A lysine on a helix of the target, a DUF732 domain-containing protein, sits among the antibody Fv's aromatic side chains, backbone groups and a glutamate.

Target sequence: MKLIARTAAAAVLLSLPMTLAACGGGGSKPSKADAATGYAKIMQSKGISSSVANKVATCTLDKTYDKLSAKTLNAMKSGSSSSKGDAKDETTLKNATTTCATAAVKGS

Starting heavy and light chains: VH: EVQLVESGGGLVQPGGSLRLSCAASGYTISNYPTHWVRQAPGKGLEWVGYNLPLILNENYNEKFKGRFTISSDKSKNTAYLQMNSLRAEDTAVYYCSRTVEYWAFDYWGQGTLVTVSS VL: DIQMTQSPSSLSASVGDRVTITCRASQAIDDELAWYQQKPGKAPKLLIYSASTLQTGVPSRFSGSGSGTDFTLTISSLQPEDFATYYCQEGYSSPFTFGQGTKVEIK

Predicted structure:
């Protein structure tokens, strides 16, 4: 199985690296709004417009906030793509981000 | 396997226009940012911009101030670089590439040479 | 905009040598740095992404380290096919920028 054949679309918008991390919790969960703001900041740093970044991030957190670990949510809140989420959350986040990106351009 | 193939380079006069093509195979081009990166003879690499059709997003190096436009045609799985108001300083090999996670350029085309000369 | 400064601009080395190339960012870029190899007349080839992750198919003699502003590419035992120009690139924020390159030449 080749990593290059990974499913594409959400991966380029998901600037949040994941790790099979170590033991240890991610701390307390940040607010949905703070996580969305940070996630949008990561996208904007890559040249994605603030309108699209905010729509996608808000939509993604609306769908996933209750499913994502505190580690992943705090990595999003950080607004930095060097903060790592929990690898168990990767599929959930990629799927929601892809859905929300599609919705953002259709005027959802 | 992923492949990118540039075409459309050549000799053009200052003030002229040229459209470069980047034909992609092995993936759906509209789902990844397609970048153009140029290299003047004997010089380093310079990022031009990208287009990401999935979210209708474009982003450009301000140096090119609306002279260059990146677009795509999903039905041909091809990206384009439209260059207008060309100057001698635009003489370079032009590469197309894509980014994936972590915004690194994992596949590149072979490049196409653009020469802007009287 | 982020400036990427490579050092040295060129170096001469022999087969078997350990080669170290550095790259400095004008502001912190966390680990969002990639290294590329380019041979004359060819496109760049990705060696390392995320500062230290080796791209599939790249020989293990290549390694990367660093975070923040200071990054290093190391070739542990230089081979004849490694004589090329090497570039670093930040993926942290647009406009995405490259270092000016380091030419590795045969001694």
């Amino acid at each position: 199985m080749k990593l290059i054949a990974r499913t594409a679309a959400a991966a380029v918008l998901l600037s949040l690296p994941m790790t099979l991390a170590a033991c240890g919790g991610g701390g307390s969960k940040p607010s949905k709004a703070d996580a969305a703001t940070g996630y949008a900041k990561i996208m904007q740093s890559k040249g994605i417009s603030s309108s699209v970044a905010n729509k996608v991030a808000t939509c993604t957190l609306d769908k996933t906030y209750d499913k994502l670990s505190a580690k992943t949510l705090n990595a999003m809140k950080s607004g930095s793509s060097s903060s790592k989420g929990d690898a168990k959350d990767e599929t959930t986040l990629k799927n929601a981000t892809t859905t929300c990106a599609t919705a953002a351009v259709k005027g959802s | 396997e992923v492949q990118l193939v540039e075409s459309g380079g050549g000799l053009v006069q200052p003030g002229g226009s040229l459209r470069l093509s980047c034909a992609a195979s092995g993936y759906t081009i509209s789902n990844y940012p397609t970048h153009w990166v140029r290299q003047a003879p004997g010089k380093g690499l310079e990022w031009v911009g990208y287009n990401l059709p999935l979210i209708l997003n474009e982003n450009y190096n301000e140096k090119f101030k609306g002279r260059f436009t990146i677009s795509s045609d999903k039905s041909k799985n091809t990206a384009y670089l439209q260059m207008n108001s060309l100057r001698a300083e635009d003489t370079a090999v032009y590469y197309c590439s894509r980014t994936v996670e972590y915004w690194a350029f994992d596949y590149w085309g072979q490049g196409t040479l653009v020469t802007v000369s009287s | 905009d982020i400036q990427m400064t490579q050092s040295p601009s060129s170096l001469s080395a022999s087969v078997g040598d350990r080669v170290t190339i550095t790259c400095r960012a004008s502001q912190a870029i966390d680990d969002e740095l990639a290294w590329y190899q380019q041979k004359p007349g060819k496109a760049p080839k990705l060696l390392i992404y995320s500062a230290s992750t080796l791209q599939t198919g790249v020989p293990s003699r290549f390694s990367g380290s660093g975070s923040g502003t200071d990054f290093t590419l190391t070739i542990s035992s230089l081979q004849p096919e490694d004589f090329a120009t090497y570039y670093c690139q930040e993926g942290y924020s647009s406009p995405f920028t490259f270092g000016q390159g380091t030419k590795v030449e045969i001694k």

That lysine is Lys46, with numbering sequential along each chain. All structures and outcomes here are computed predictions, not laboratory measurements. Each design is compared with the parent sequence, the best so far.

## Design 1

Q: Heavy Pro33 rests on target Val12, and heavy Tyr50 hydrogen-bonds to the Lys46 backbone. Should I expect heavy P33L + Y50D to boost binding?

A: No, expect a steep decline, with no reliable pose. Leucine may reshape the loop, or aspartate may bury a charge unfavorably.

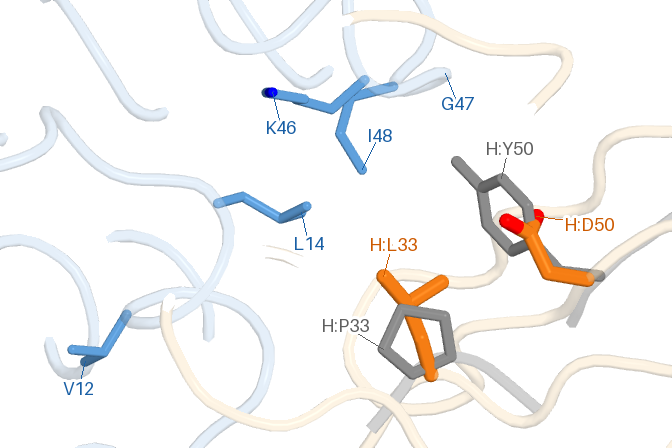
Heavy P33L + Y50D near target Val12, Lys46 and Gly47, with old side chains gray, new ones orange and target residues blue. Only one of the repeated predictions is pictured each time, with dashes for its possible hydrogen bonds; the description keeps to bonds found in a majority of the models.

## Design 2

Q: Heavy Asn57 hydrogen-bonds to the target backbone at Gly47 and Ser49 and touches Ile48. Heavy Trp103 bonds to target Ser15 and lies against Lys46. Does heavy N57D + W103L hold the target more firmly?

A: No, less firmly, by prediction, and the pose is uncertain. Both substitutions remove a side-chain hydrogen-bond donor, which may explain it.

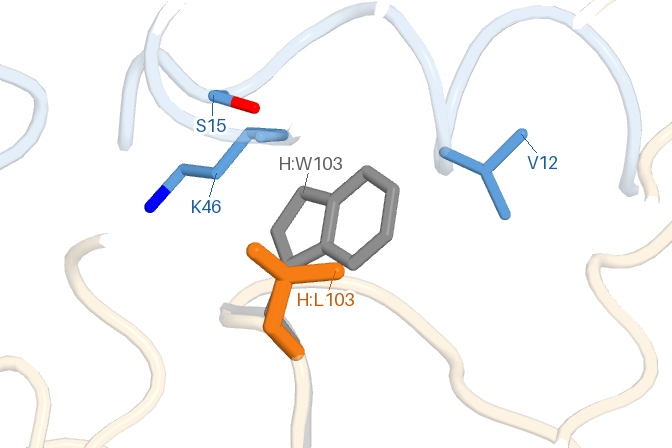
Heavy W103L overlaid on the parent pose, near target Val12, Ser15 and Lys46.

## Design 3

Q: Heavy Tyr102 has no steady contact, while the light Gly91 backbone bonds to target Lys46. What is the expected outcome of heavy Y102R + light G91L?

A: Likely comparable to the parent sequence, which stays. Arg102 also finds no lasting partner, and Leu91 keeps a bond that needs no particular side chain. Light Tyr92 loses its Lys46 bond, while light Glu32 gains packing on target Ser81.

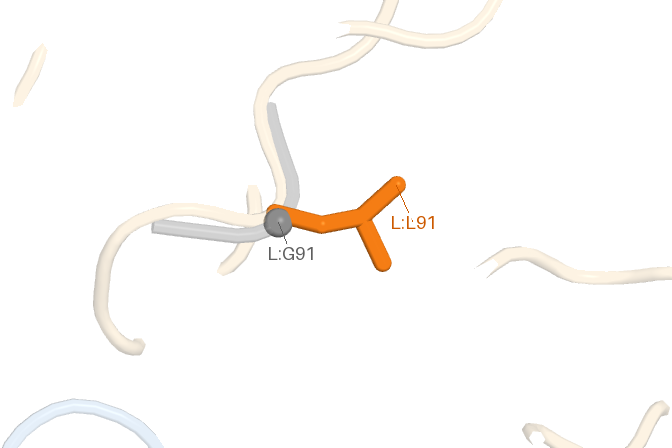
Light G91L, with no target residue close enough to draw.

## Design 4

Q: The light Tyr92 backbone bonds to target Lys46, and light Ser93 touches Ser45. Should I expect light Y92L + S93K to boost binding?

A: No, expect no change, so neither is kept. Leu92 bonds through its backbone to both Ser45 and Lys46, and Lys93 still touches Ser45. Reliance on backbone contacts probably explains the tolerance.

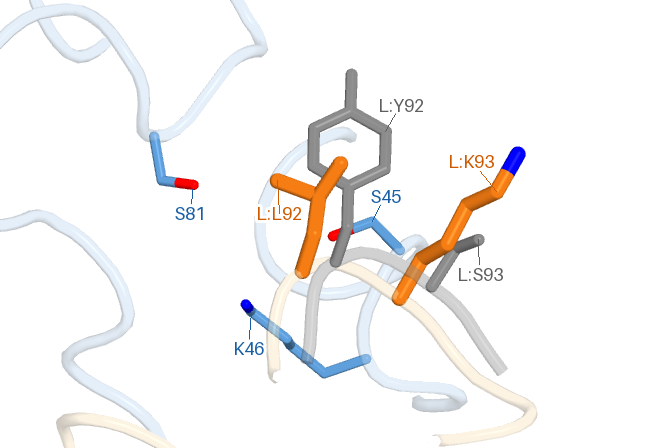
Light Y92L + S93K beside target Ser45, Lys46 and Ser81.

## Design 5

Q: Heavy Asn57 bonds to the target's Gly47–Ser49 loop, and heavy Asn59 leans on Gly47. I'm curious whether heavy N57Y + N59S gives a firmer hold.

A: No, the predicted hold is much weaker, and no dependable pose emerges. This loop may prefer a compact amide at 57, though the shortened side chain at 59 could also matter.

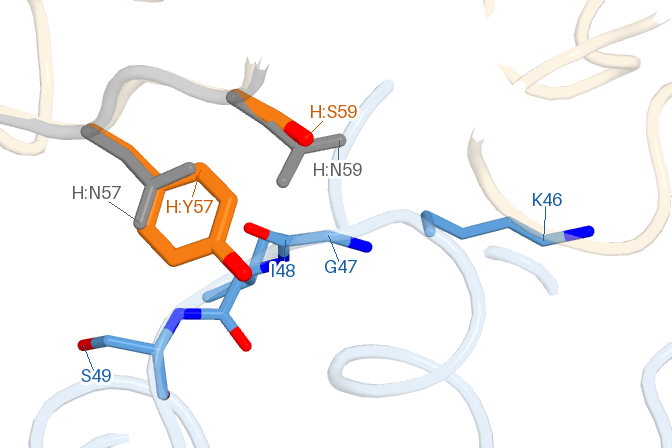
Heavy N57Y + N59S overlaid on the parent pose, near target Gly47, Ile48 and Ser49.

## Design 6

Q: Heavy Leu52 grazes target Val12 and Leu13, and light Asp30 rests on Ser82. How is heavy L52F + light D30S expected to fare?

A: Binding is likely improved, and this becomes the parent sequence. Ser30 hydrogen-bonds to the target Ser81 backbone, so a small neutral hydroxyl may suit this serine-rich loop. Phe52 still only grazes its neighbors, and heavy Leu54 leaves target Ala9. Either substitution could be responsible.

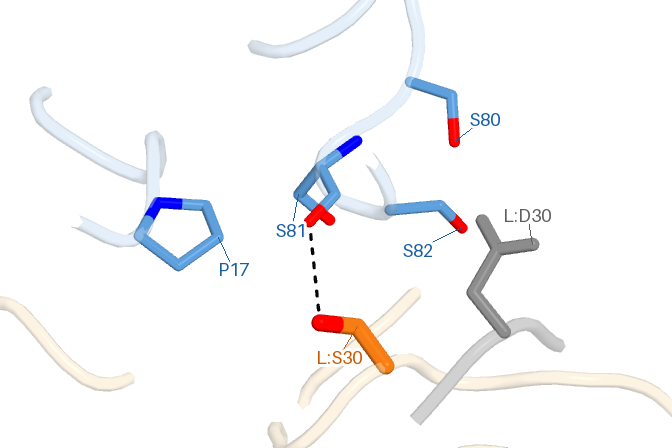
Light D30S beside target Ser80, Ser81 and Ser82.

## Design 7

Q: Heavy Ala104 makes no lasting contact, and light Ser93 touches target Ser45. Should I expect heavy A104Y + light S93K to boost binding?

A: Yes, a boost is likely, and both carry forward. Lys93 keeps the Ser45 contact, and Tyr104 has no steady target partner. However, heavy Val100 gains a backbone-to-backbone bond with target Val12, and heavy Leu54 returns to Ala9. Tyr104 may act indirectly by shaping CDR-H3, but no design isolates it.

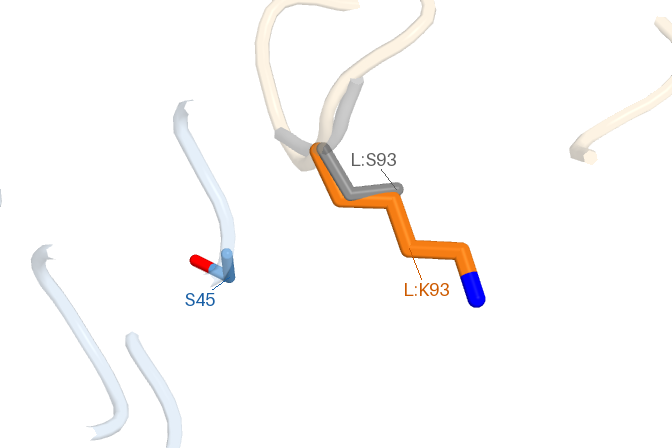
Light S93K next to target Ser45.

## Design 8

Q: Heavy Ile55 nestles among target Leu13, Ile48, Val52 and Ala101. Light Tyr92 now bonds to Ser80 and Ser82 as well as Lys46, and touches Ser81. Does heavy I55F + light Y92M bind more firmly?

A: No, less firmly in the prediction, and the pose shifts. Phe55 trades target Leu13 for Val12 and Val56, while Met92 keeps only the Lys46 bond. Heavy Pro33 loses Val12, although heavy Tyr102 reaches target Pro17 and Met18. The ring at 55 may be too bulky, or the lost serine contacts may matter.

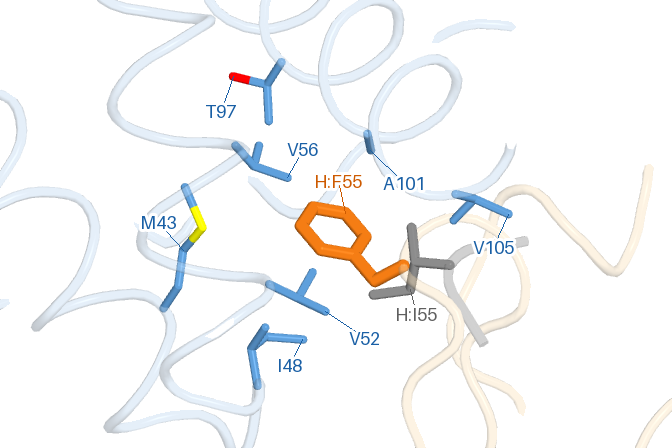
Heavy I55F among target Ile48, Val52, Val56 and Ala101.

## Design 9

Q: Heavy Asn57 holds the target's Gly47–Ser49 loop, while heavy Trp103 now bonds to the Val12 backbone and packs against Val12 and Lys46. What is the expected outcome of heavy N57I + W103D?

A: Likely severely impaired, with a different pose. Ile57 lands on target Leu13 and Thr97, and Asp103 bonds to Thr99. Losing both the amide and the indole probably unseats the antibody.

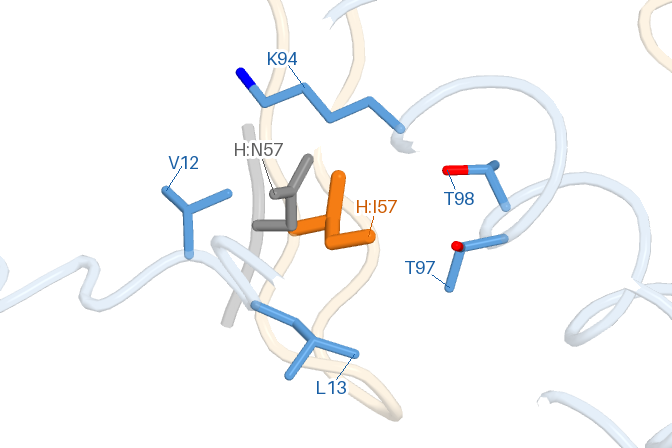
Heavy N57I, with the old binder overlaid on the new pose, near target Leu13 and Thr97.

## Design 10

Q: Heavy Asn59 touches target Gly47, and light Tyr92 spans Lys46 and Ser80–Ser82. Should I expect heavy N59T + light Y92G to boost binding?

A: No, expect a decline and a shifted pose. Thr59 bonds to target Lys94, Gly92 merely brushes Asn95, and heavy Val100 loses its Val12 bond. Glycine may loosen CDR-L3, though threonine could share the cost.

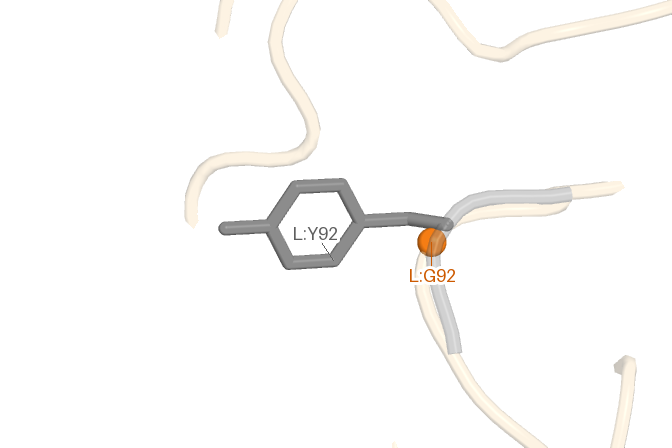
Light Y92G, with the old binder overlaid on the new pose and no target residue near enough to draw.

## Design 11

Q: Heavy Leu56 packs against target Val105, and light Tyr92 contacts Lys46 and the serine loop. Does heavy L56N + light Y92F leave the target bound more firmly?

A: Yes, more firmly, as modelled, making this the new parent sequence. Phe92 keeps the backbone bond to Lys46 and rests on Ser82, so the hydroxyl appears dispensable. Asn56 only skims Val105, and heavy Leu54 loses target Ala9. These contacts do not explain the gain.

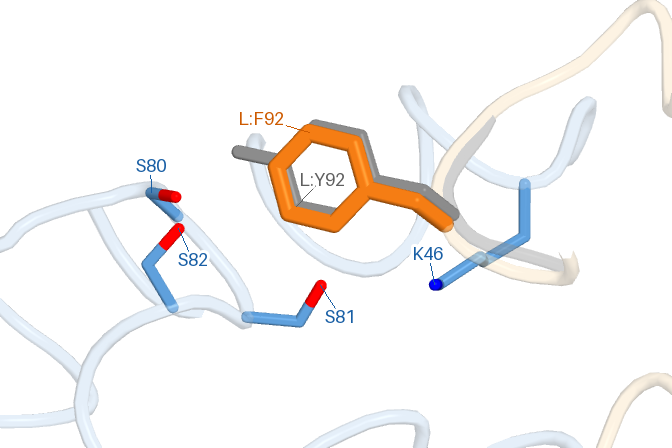
Light Y92F near target Lys46, Ser80, Ser81 and Ser82.

## Design 12

Q: Heavy Asn59 leans on target Gly47, and heavy Trp103 engages Val12, Ser15 and Lys46. How is heavy N59T + W103E expected to fare?

A: Binding is likely greatly impaired. Thr59 preserves the Gly47 contact. Glu103 forms a salt bridge with Lys46 but gives up Val12 and Ser15, and heavy Val100 loses its Val12 bond too. A charge pair apparently cannot replace the indole's broad surface and hydrogen bonding.

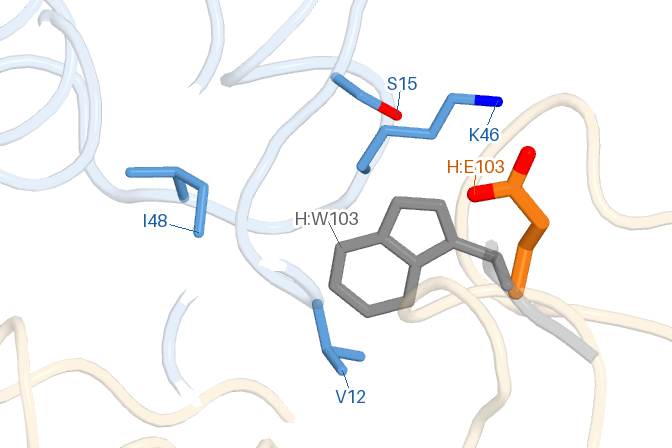
Heavy W103E among target Val12, Ser15 and Lys46.

## Design 13

Q: Heavy Asn31 brushes target Ala5, Arg6 and Ala9, and heavy Tyr50 bonds to the Lys46 and Gly47 backbone. Should I expect heavy N31R + Y50Q to boost binding?

A: No, expect no change, so the parent sequence stays. Arg31 packs on Ala9 and heavy Leu54 on Ala10, while Gln50 only grazes Gly47 and light Lys93 leaves target Ser45. Gains may offset losses, or Tyr50's bonds may contribute little.

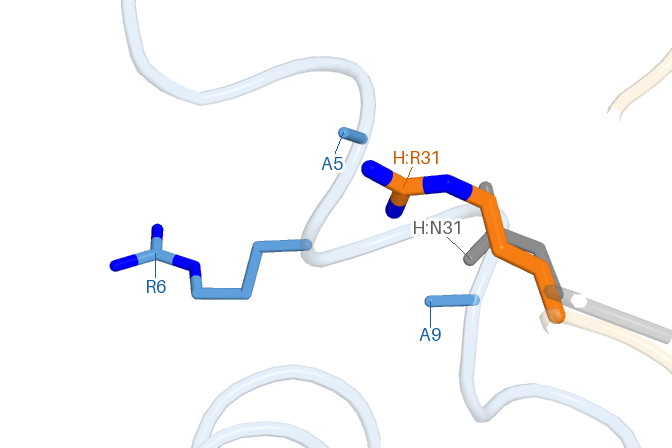
Heavy N31R near target Ala5, Arg6 and Ala9.

## Design 14

Q: Heavy Asn57 bonds to target Gly47 and Ser49, while heavy Glu101 touches Ala11 and forms a salt bridge with Lys94. Does heavy N57Y + E101M give a firmer hold?

A: No, a far weaker one is predicted. Tyr57 keeps the loop bonds, but heavy Tyr50 loses target Gly47, Ile55 loses Val52 and Tyr32 loses Ala9. Met101 retains Ala11 without the salt bridge. Crowding at 57, the missing charge, or both may be responsible.

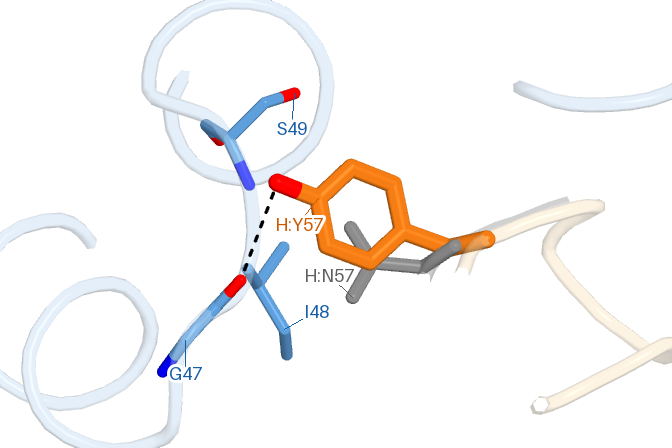
Heavy N57Y against target Gly47, Ile48 and Ser49.

## Design 15

Q: Heavy Ile55 fills the target's hydrophobic patch around Ile48, and light Phe96 packs against Lys46. What is the expected outcome of heavy I55P + light F96K?

A: Likely badly impaired, with no trustworthy pose. Proline may distort CDR-H2 and underfill the patch, while the new lysine could repel Lys46.

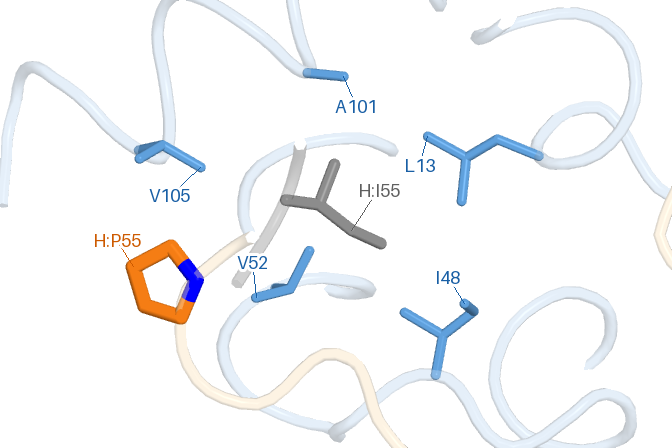
Heavy I55P overlaid on the parent pose, near target Leu13, Ile48, Val52 and Ala101.

## What the predictions favor

Design 11 is the best overall, with a confidently modelled interface and far better predicted binding than the start. It carries heavy L52F + L56N + A104Y and light D30S + Y92F + S93K.

Final sequences: VH: EVQLVESGGGLVQPGGSLRLSCAASGYTISNYPTHWVRQAPGKGLEWVGYNFPLINNENYNEKFKGRFTISSDKSKNTAYLQMNSLRAEDTAVYYCSRTVEYWYFDYWGQGTLVTVSS VL: DIQMTQSPSSLSASVGDRVTITCRASQAISDELAWYQQKPGKAPKLLIYSASTLQTGVPSRFSGSGSGTDFTLTISSLQPEDFATYYCQEGFKSPFTFGQGTKVEIK

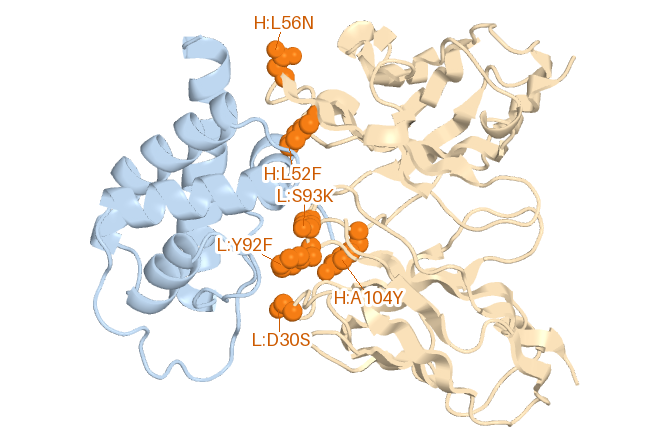
The final complex, with the target pale blue, the binder pale orange and substituted side chains as orange spheres.

The predictions favor enclosing target Lys46 with aromatics at heavy 103 and light 96, an acid at light 32, and backbone bonds from light 91 and 92. Tryptophan at heavy 103 also reaches target Val12 and Ser15.

Elsewhere, they favor a branched hydrophobic side chain at heavy 55 for the Leu13–Ile48–Val52–Ala101 patch, and asparagine at heavy 57 for the Gly47–Ser49 backbone. Acids at heavy 101 and light 31 pair with target Lys94 and Lys84. The target's serine loop accommodates a small polar residue at light 30 and a phenyl ring at light 92.

Substitutions always come in pairs here, so individual effects remain inferences. Still, the predictions argue against replacing heavy Ile55, Asn57 or Trp103, removing the heavy Glu101 charge, loosening CDR-L3 with glycine, or placing a positive charge against target Lys46.